# Substitutions in a nanobody against an Hpt domain-containing protein

The nanobody covers a helical surface on its target, an Hpt domain-containing protein from Bacteroidota, where nonpolar side chains lie alongside polar and charged ones. Every structure and binding effect described here, however plausible, is computed rather than measured.

Target sequence: MTPGSDKIYRLNKLIEFIGDDTASVTNMVGVFLHSTPDLVDQIRQGFADNDLVKVGKAAHMLKPTLDIFGIDSMYDTIRAIELNAKNMEHLDQLGDQINALSNELDRVYAQIKTDFPTA

Starting nanobody: QVQLVESGGSLVQPGGSLRLSCAASGRTSSIVYTGWFRQAPGKEREFVAAIFLPTDRTNYADSAKGRFTLSRDNTKNTVYLQMNSLKPDDTAVYYCAAVDVFVPVEDPEDYWYWGQGTQVTVSS

Predicted structure:
Amino acid sequence: MTPGSDKIYRLNKLIEFIGDDTASVTNMVGVFLHSTPDLVDQIRQGFADNDLVKVGKAAHMLKPTLDIFGIDSMYDTIRAIELNAKNMEHLDQLGDQINALSNELDRVYAQIKTDFPTA
Amino acid sequence: QVQLVESGGSLVQPGGSLRLSCAASGRTSSIVYTGWFRQAPGKEREFVAAIFLPTDRTNYADSAKGRFTLSRDNTKNTVYLQMNSLKPDDTAVYYCAAVDVFVPVEDPEDYWYWGQGTQVTVSS
């Protein structure tokens, strides 16, 4: 056990879907690292533009990815972003929720890049 | 971005066969699912079949099971839908769709990229 290690993602659900072949797992990690920041950027841009339909759609698309990569810390946050955008409710919290999501995912990207330097 | 182009739609008699193609171009290496949907006049777009590209795992709507087969050519970035034993109820515009994140495969709202559609008409 590495002292001070704190993993904020898990790959057990991904491995259930695709098997534990290293090349396949590395490829899907690469897809995560490429596509997930684009979805977060769409959420941020939608919020900045007051385009709540865009926020809701991008949040909806991100949910299964966070689930398959075991990012449990953001389970409630991503669902709140989607619901609040779609229902136009609790908008005073939406900016902080989006910032929390982005900050946590930056931490996830950093850990994944350490674990998968070739992804 | 990803661009999808369907082809192969035609007029056929009941009991006939067709093979539809969905050719992908652009940023295709990130595509996770490719699916086929169809829309008959006056009806909602409905799921037909999807393939999870990392493993080639396929899912079919009940109306397609046993008659339609998905396949792909990895070297051409093309997914095929082989449709056999066609019925008049299969008449629709068939759309290819793709997404580069994990989503439920049967909901058209969860697909990011769409082709223009190809018309399939099954009539005497």
């Amino acid at each position: 056990m590495t002292p001070g290690s704190d993993k904020i993602y898990r790959l057990n659900k991904l491995i259930e879907f695709i098997g534990d072949d290293t090349a396949s797992v590395t490829n899907m990690v690469g897809v995560f690292l490429h596509s997930t920041p684009d979805l977060v950027d769409q959420i941020r841009q939608g919020f900045a533009d007051n385009d709540l339909v865009k926020v809701g759609k991008a949040a909806h698309m991100l949910k299964p990815t966070l689930d398959i990569f075991g990012i449990d810390s953001m389970y409630d946050t991503i669902r709140a972003i989607e619901l609040n955008a779609k229902n136009m409710e609790h908008l005073d919290q939406l900016g902080d929720q989006i910032n929390a999501l982005s900050n946590e995912l930056d931490r996830v990207y950093a850990q994944i890049k350490t674990d998968f330097p070739t992804a | 971005q990803v661009q999808l182009v369907e082809s192969g739609g035609s007029l056929v008699q009941p009991g006939g066969s067709l093979r539809l193609s969905c050719a992908a171009s652009g940023r295709t290496s990130s595509i996770v699912y490719t699916g086929w949907f169809r829309q008959a006049p006056g009806k909602e777009r409905e799921f037909v079949a999807a393939i999870f590209l990392p493993t080639d795992r396929t899912n079919y709507a009940d109306s397609a099971k046993g008659r339609f087969t998905l396949s792909r050519d990895n070297t051409k970035n093309t997914v095929y839908l082989q449709m056999n034993s066609l019925k008049p109820d299969d008449t629709a515009v068939y759309y290819c769709a793709a997404v580069d994140v994990f989503v439920p495969v049967e909901d058209p709202e969860d697909y990011w990229y769409w082709g223009q559609g190809t018309q399939v008409t099954v009539s005497s």

At the start, the binder's CDR1 loop reaches target H34 and D38, while CDR2 rests on target I18 and M28. CDR3 covers the most ground, including target F17, S35, H60, M61 and P64. Each step makes substitutions in the best design so far and is compared with it.

1. V32Y and D110G together make the modelled interaction much weaker. In CDR1, V32 only grazes target M28 and V31, while D110 in CDR3 hydrogen-bonds to target H60. Tyrosine may be too bulky, or glycine may loosen the loop, but the variant has no reliable pose in which to check either idea.

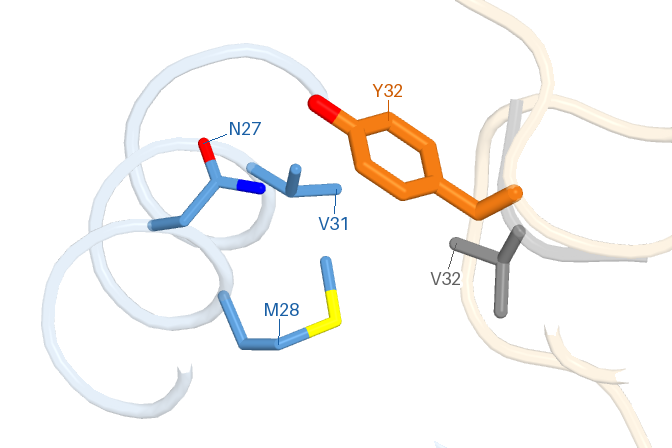
Close-up of V32Y with target N27, M28 and V31, showing the old side chain in gray, the new one in orange and target residues in blue. Throughout, dashed lines are the polar contacts of just the one model drawn; only those that persist from model to model count as bonds in the text.

2. With S30L, D107R and D110F, predicted affinity falls. Beforehand, S30 in CDR1 brushes target V31 and H34, and D107 in CDR3 has no lasting contact. Replacing two aspartates and adding an arginine shifts the loop's charge considerably, but the new contacts are uncertain and no single substitution can be blamed.

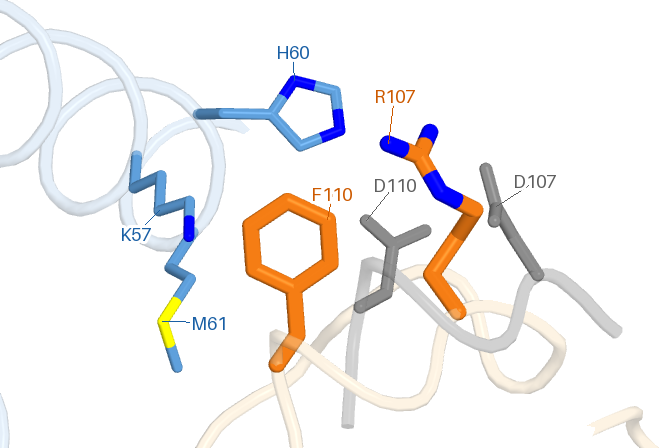
D110F and D107R beside target K57, H60 and M61.

3. The CDR2 pair F52H and P54V underperforms badly in silico. F52 originally lies against target I18, and P54 against target M28. Histidine is more polar than phenylalanine and valine lacks proline's backbone constraint, so either might unsettle this nonpolar contact, though the variant cannot be placed with confidence.

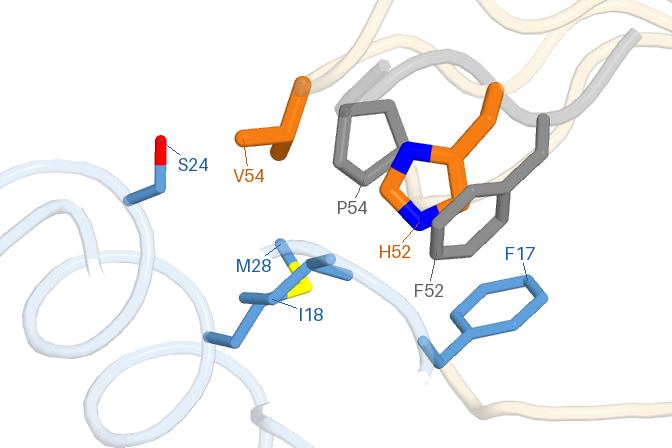
F52H and P54V with target F17, I18, S24 and M28.

4. Combining V32A, V101W and D110R is expected to reduce affinity greatly. V101 in CDR3 sits against target L39 and M61, where tryptophan may not fit. Alanine also shortens the side chain at binder position 32, and arginine reverses the charge facing target H60. No dependable pose separates these possibilities.

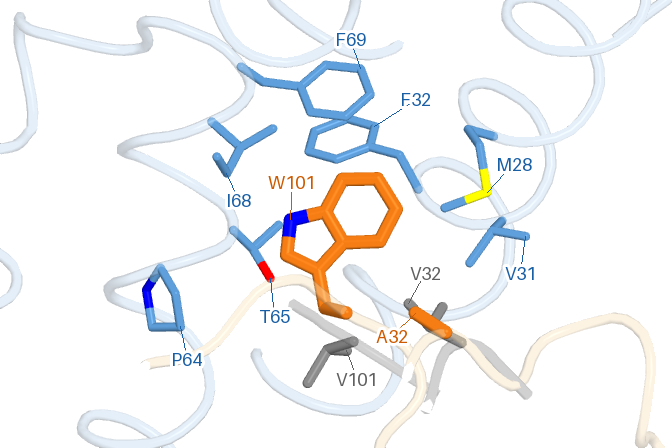
V101W and V32A among target M28, V31, P64, T65 and I68.

5. F52D, F102V and V103E give a design far inferior by the score. In CDR3, F102 nestles among target L14, F17, M28, P64 and I68, with a backbone hydrogen bond to target T65, and V103 meets target M61 and P64. The new arrangement is unresolved, but burying carboxylates at binder positions 52 and 103 would probably be costly, and valine may underfill the space at 102.

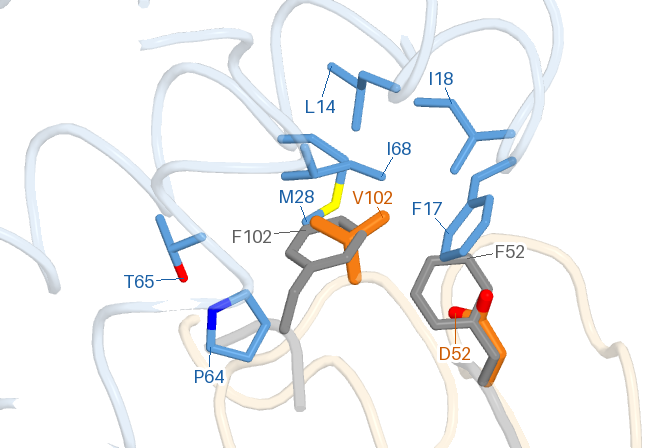
F102V and F52D laid onto the earlier design's pose, with target L14, F17, I18, M28, P64 and I68.

6. After R27L, Y33F and T55Y, predicted affinity falls steeply. In CDR1, R27 forms a salt bridge with target D38 and both leans on and hydrogen-bonds to target H34, while Y33 skims target F17. T55 in CDR2 rests on target I18. Leucine cannot make arginine's polar bonds, and tyrosine may crowd CDR2, but without a trustworthy pose the cause stays open.

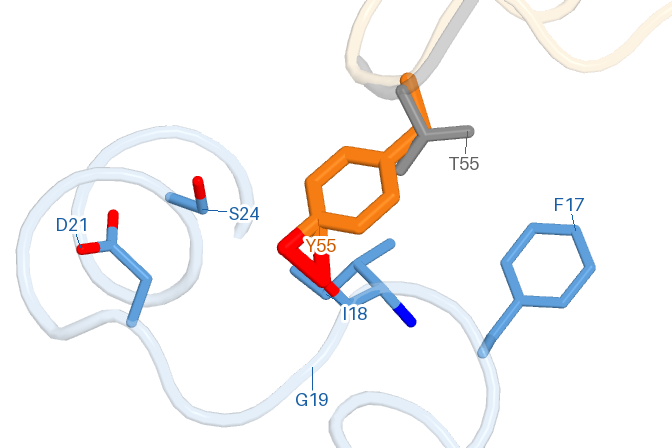
T55Y near target F17, I18, G19, D21 and S24.

7. T55W with E109Y leaves the modelled interaction far weaker. E109 in CDR3 has only light contact with target K57 and M61, and where the new rings would sit is unclear. Both variants with a large aromatic at binder position 55 fare poorly, which suggests limited room near target I18, although neither isolates that substitution.

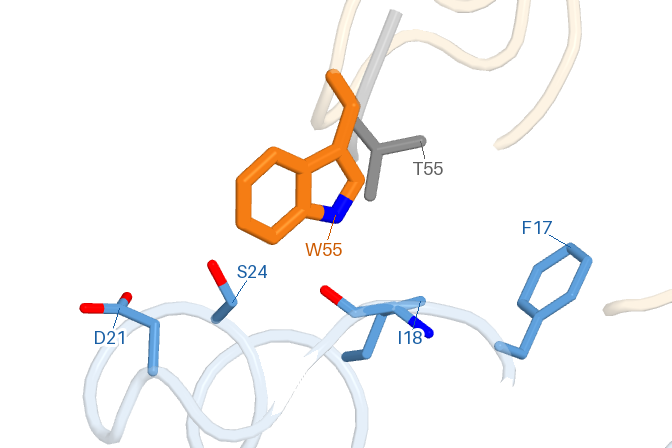
T55W near target F17, I18, D21 and S24.

8. The variant carrying Y33S and D110R underperforms by a wide margin in silico. Serine removes the ring near target F17, and arginine replaces the hydrogen-bond partner of target H60. A positive charge may be unwelcome near target K57 and H60, but there is no settled pose to confirm this.

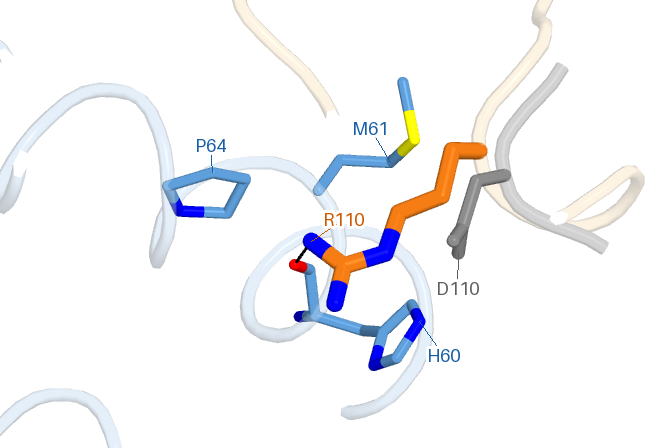
D110R with target H60, M61 and P64.

9. P54V and D110N are expected to reduce affinity. Asparagine keeps aspartate's size and could still hydrogen-bond to target H60, whereas valine replaces the proline ring lying on target M28. As in step 3, a more flexible CDR2 is one possible cause, though the new contacts are unknown.

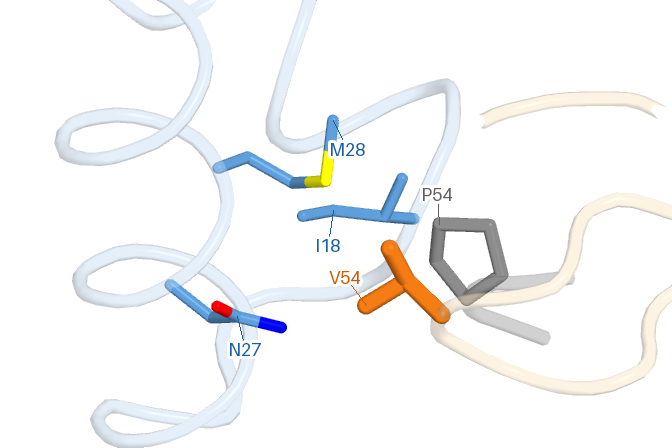
P54V with target I18, N27 and M28.

10. With V32T, D100R and E109D, the design is far inferior by the score. D100 in CDR3 originally makes a backbone hydrogen bond to target S35. Arginine adds length and opposite charge there, threonine brings a hydroxyl toward nonpolar target M28 and V31, and aspartate shortens the acid at binder position 109. The variant's placement is too uncertain to say which matters, and the starting nanobody remains the best design so far.

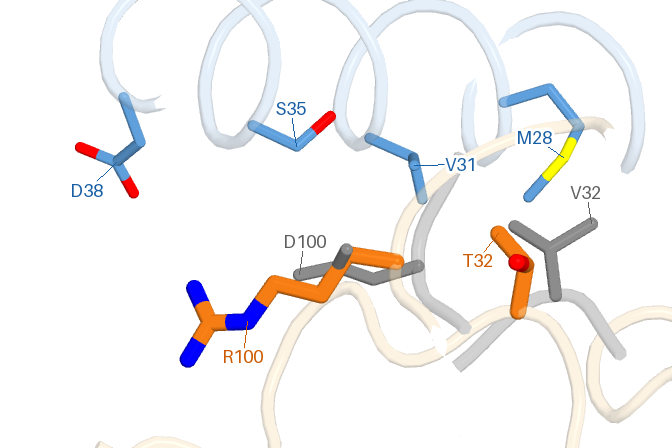
D100R and V32T with target M28, V31, S35 and D38.

11. With S30L and E109D, predicted affinity rises. Where S30 only brushed target V31 and H34, L30 packs against both. D109 gains a backbone hydrogen bond to target K57, while binder F102 loses its own to target T65. Leucine's larger nonpolar surface and the new bond plausibly outweigh that loss, though their shares cannot be separated. Each appeared earlier in a losing combination, so a poor group result does not condemn every member. Both are carried forward.

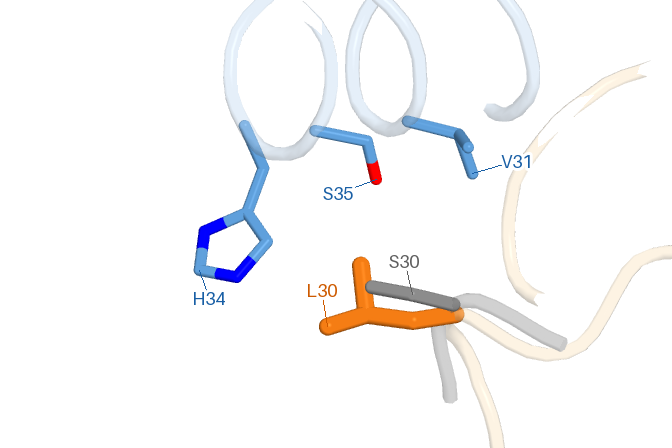
S30L with target V31, H34 and S35.

12. D100S, F102I and D110F, all in CDR3, make the modelled interaction much stronger. S100 gives up aspartate's hydrogen bonding to target S35 and only grazes target V31 and S35. I102 keeps target F17, M28 and I68 but releases L14 and P64. F110 trades the hydrogen bond to target H60 for packing on H60 and P64. Elsewhere, binder V101 moves from target L39 to P64 and T65, binder V32 settles onto target M28, and binder P54 and T55 lose their packing. The smaller side chains may let the loop reseat while the new ring covers more surface. D110F was also in step 2, so credit stays with the trio, which is carried forward.

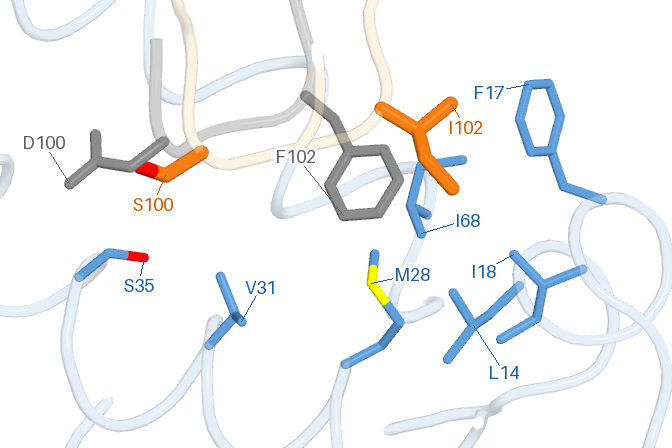
F102I and D100S with target L14, F17, M28, V31, S35 and I68.

13. S29R, Y33F and R57K leave predicted affinity about level. In CDR1, R29 adds a glancing contact with target H34 to the one with V31, and F33 skims target F17 just as tyrosine did. In CDR2, binder R57 lies on target F17 and hydrogen-bonds to its backbone, whereas lysine holds no stable contact. Either those contacts contribute little or the other substitutions compensate. The step 12 design is retained.

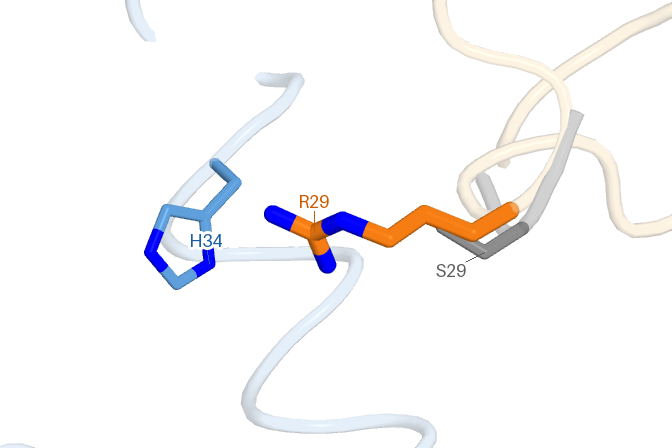
S29R beside target H34.

14. The pair F52Y and F110Y performs about the same in silico as the best design so far. Y110 covers target H60 and P64 as phenylalanine did, while Y52 keeps target F17 but loses I18. Both rings survive, which may explain why the added hydroxyls are tolerated. Neither substitution is kept.

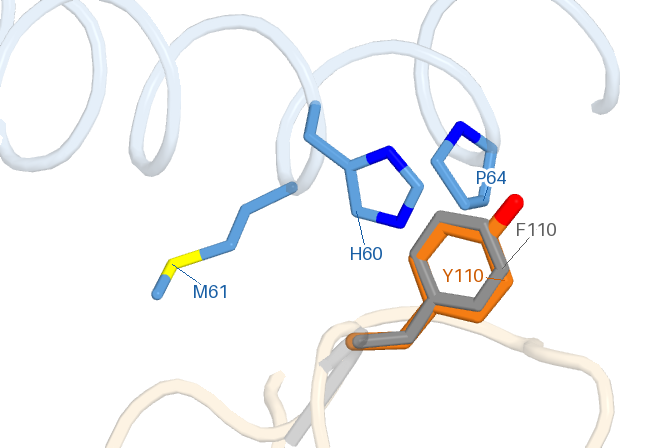
F110Y with target H60, M61 and P64.

15. P104R, D107N and F110P are expected to reduce affinity sharply. Binder P104 has no persistent target contact and D107 only brushes target H60, but F110 covers target H60 and P64. Removing that ring while relocating a proline could cost both packing and CDR3 shape. No reliable pose emerges, and the variant is set aside.

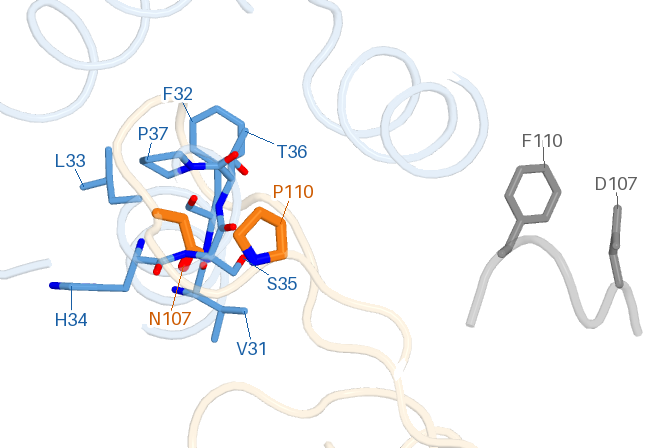
F110P and D107N laid onto the earlier design's pose, with target residues V31 through P37.

16. With R27K and Y33L, the modelled interaction gets much weaker. By now R27 only grazes target H34 and D38, as Y33 does target F17, and neither replacement keeps a steady contact. Binder L30 also loses its packing on target V31, and binder V101 on target P64. The faint direct contacts hardly explain so large a drop, so the original residues may help position their neighbours. Neither substitution is kept.

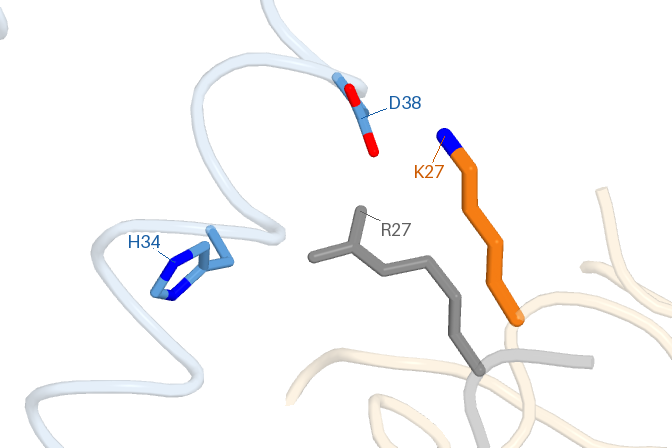
R27K with target H34 and D38.

The best design overall comes from step 12. It carries S30L, D100S, F102I, E109D and D110F, far outperforms the start in silico, and has a confidently predicted interface.

Final nanobody: QVQLVESGGSLVQPGGSLRLSCAASGRTSLIVYTGWFRQAPGKEREFVAAIFLPTDRTNYADSAKGRFTLSRDNTKNTVYLQMNSLKPDDTAVYYCAAVSVIVPVEDPDFYWYWGQGTQVTVSS

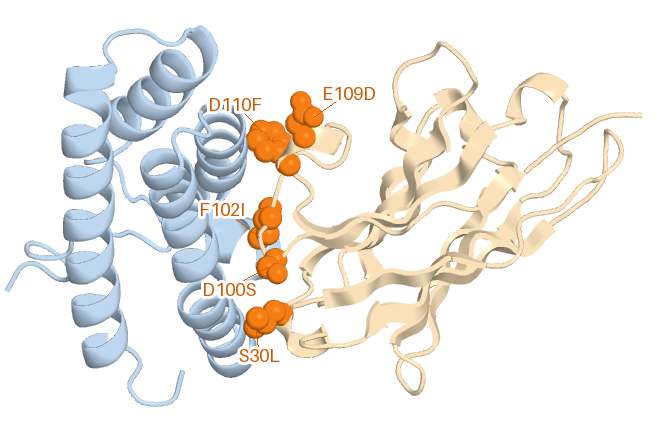
The whole final complex, with the target in pale blue, the binder in pale orange and the side chains that differ from the start as orange spheres.

The predictions favor a binder that covers these helices mainly with well-fitted nonpolar side chains. CDR3 carries most of the interface: compact, branched V101, I102 and V103 together meet target F17, M28, P64, T65 and I68, while W112 lies on target S35, L39 and M61. Binder position 110 suits phenylalanine or tyrosine over target H60 and P64, in the company of a small serine at 100 and aspartate at 109. In CDR1, L30 covers target V31, H34 and S35, and V32 meets target M28. In CDR2, F52 rests on target F17 and I18, with binder R57 also reaching F17.

Because substitutions always came in groups, the cautions are tentative. The predictions disfavor designs with acids at binder positions 52 and 103, large aromatics at 32, 55 or 101, arginine at 100, or glycine, arginine or proline at 110. They favor keeping binder R27, an aromatic ring at 33, and the prolines at 54 and 104.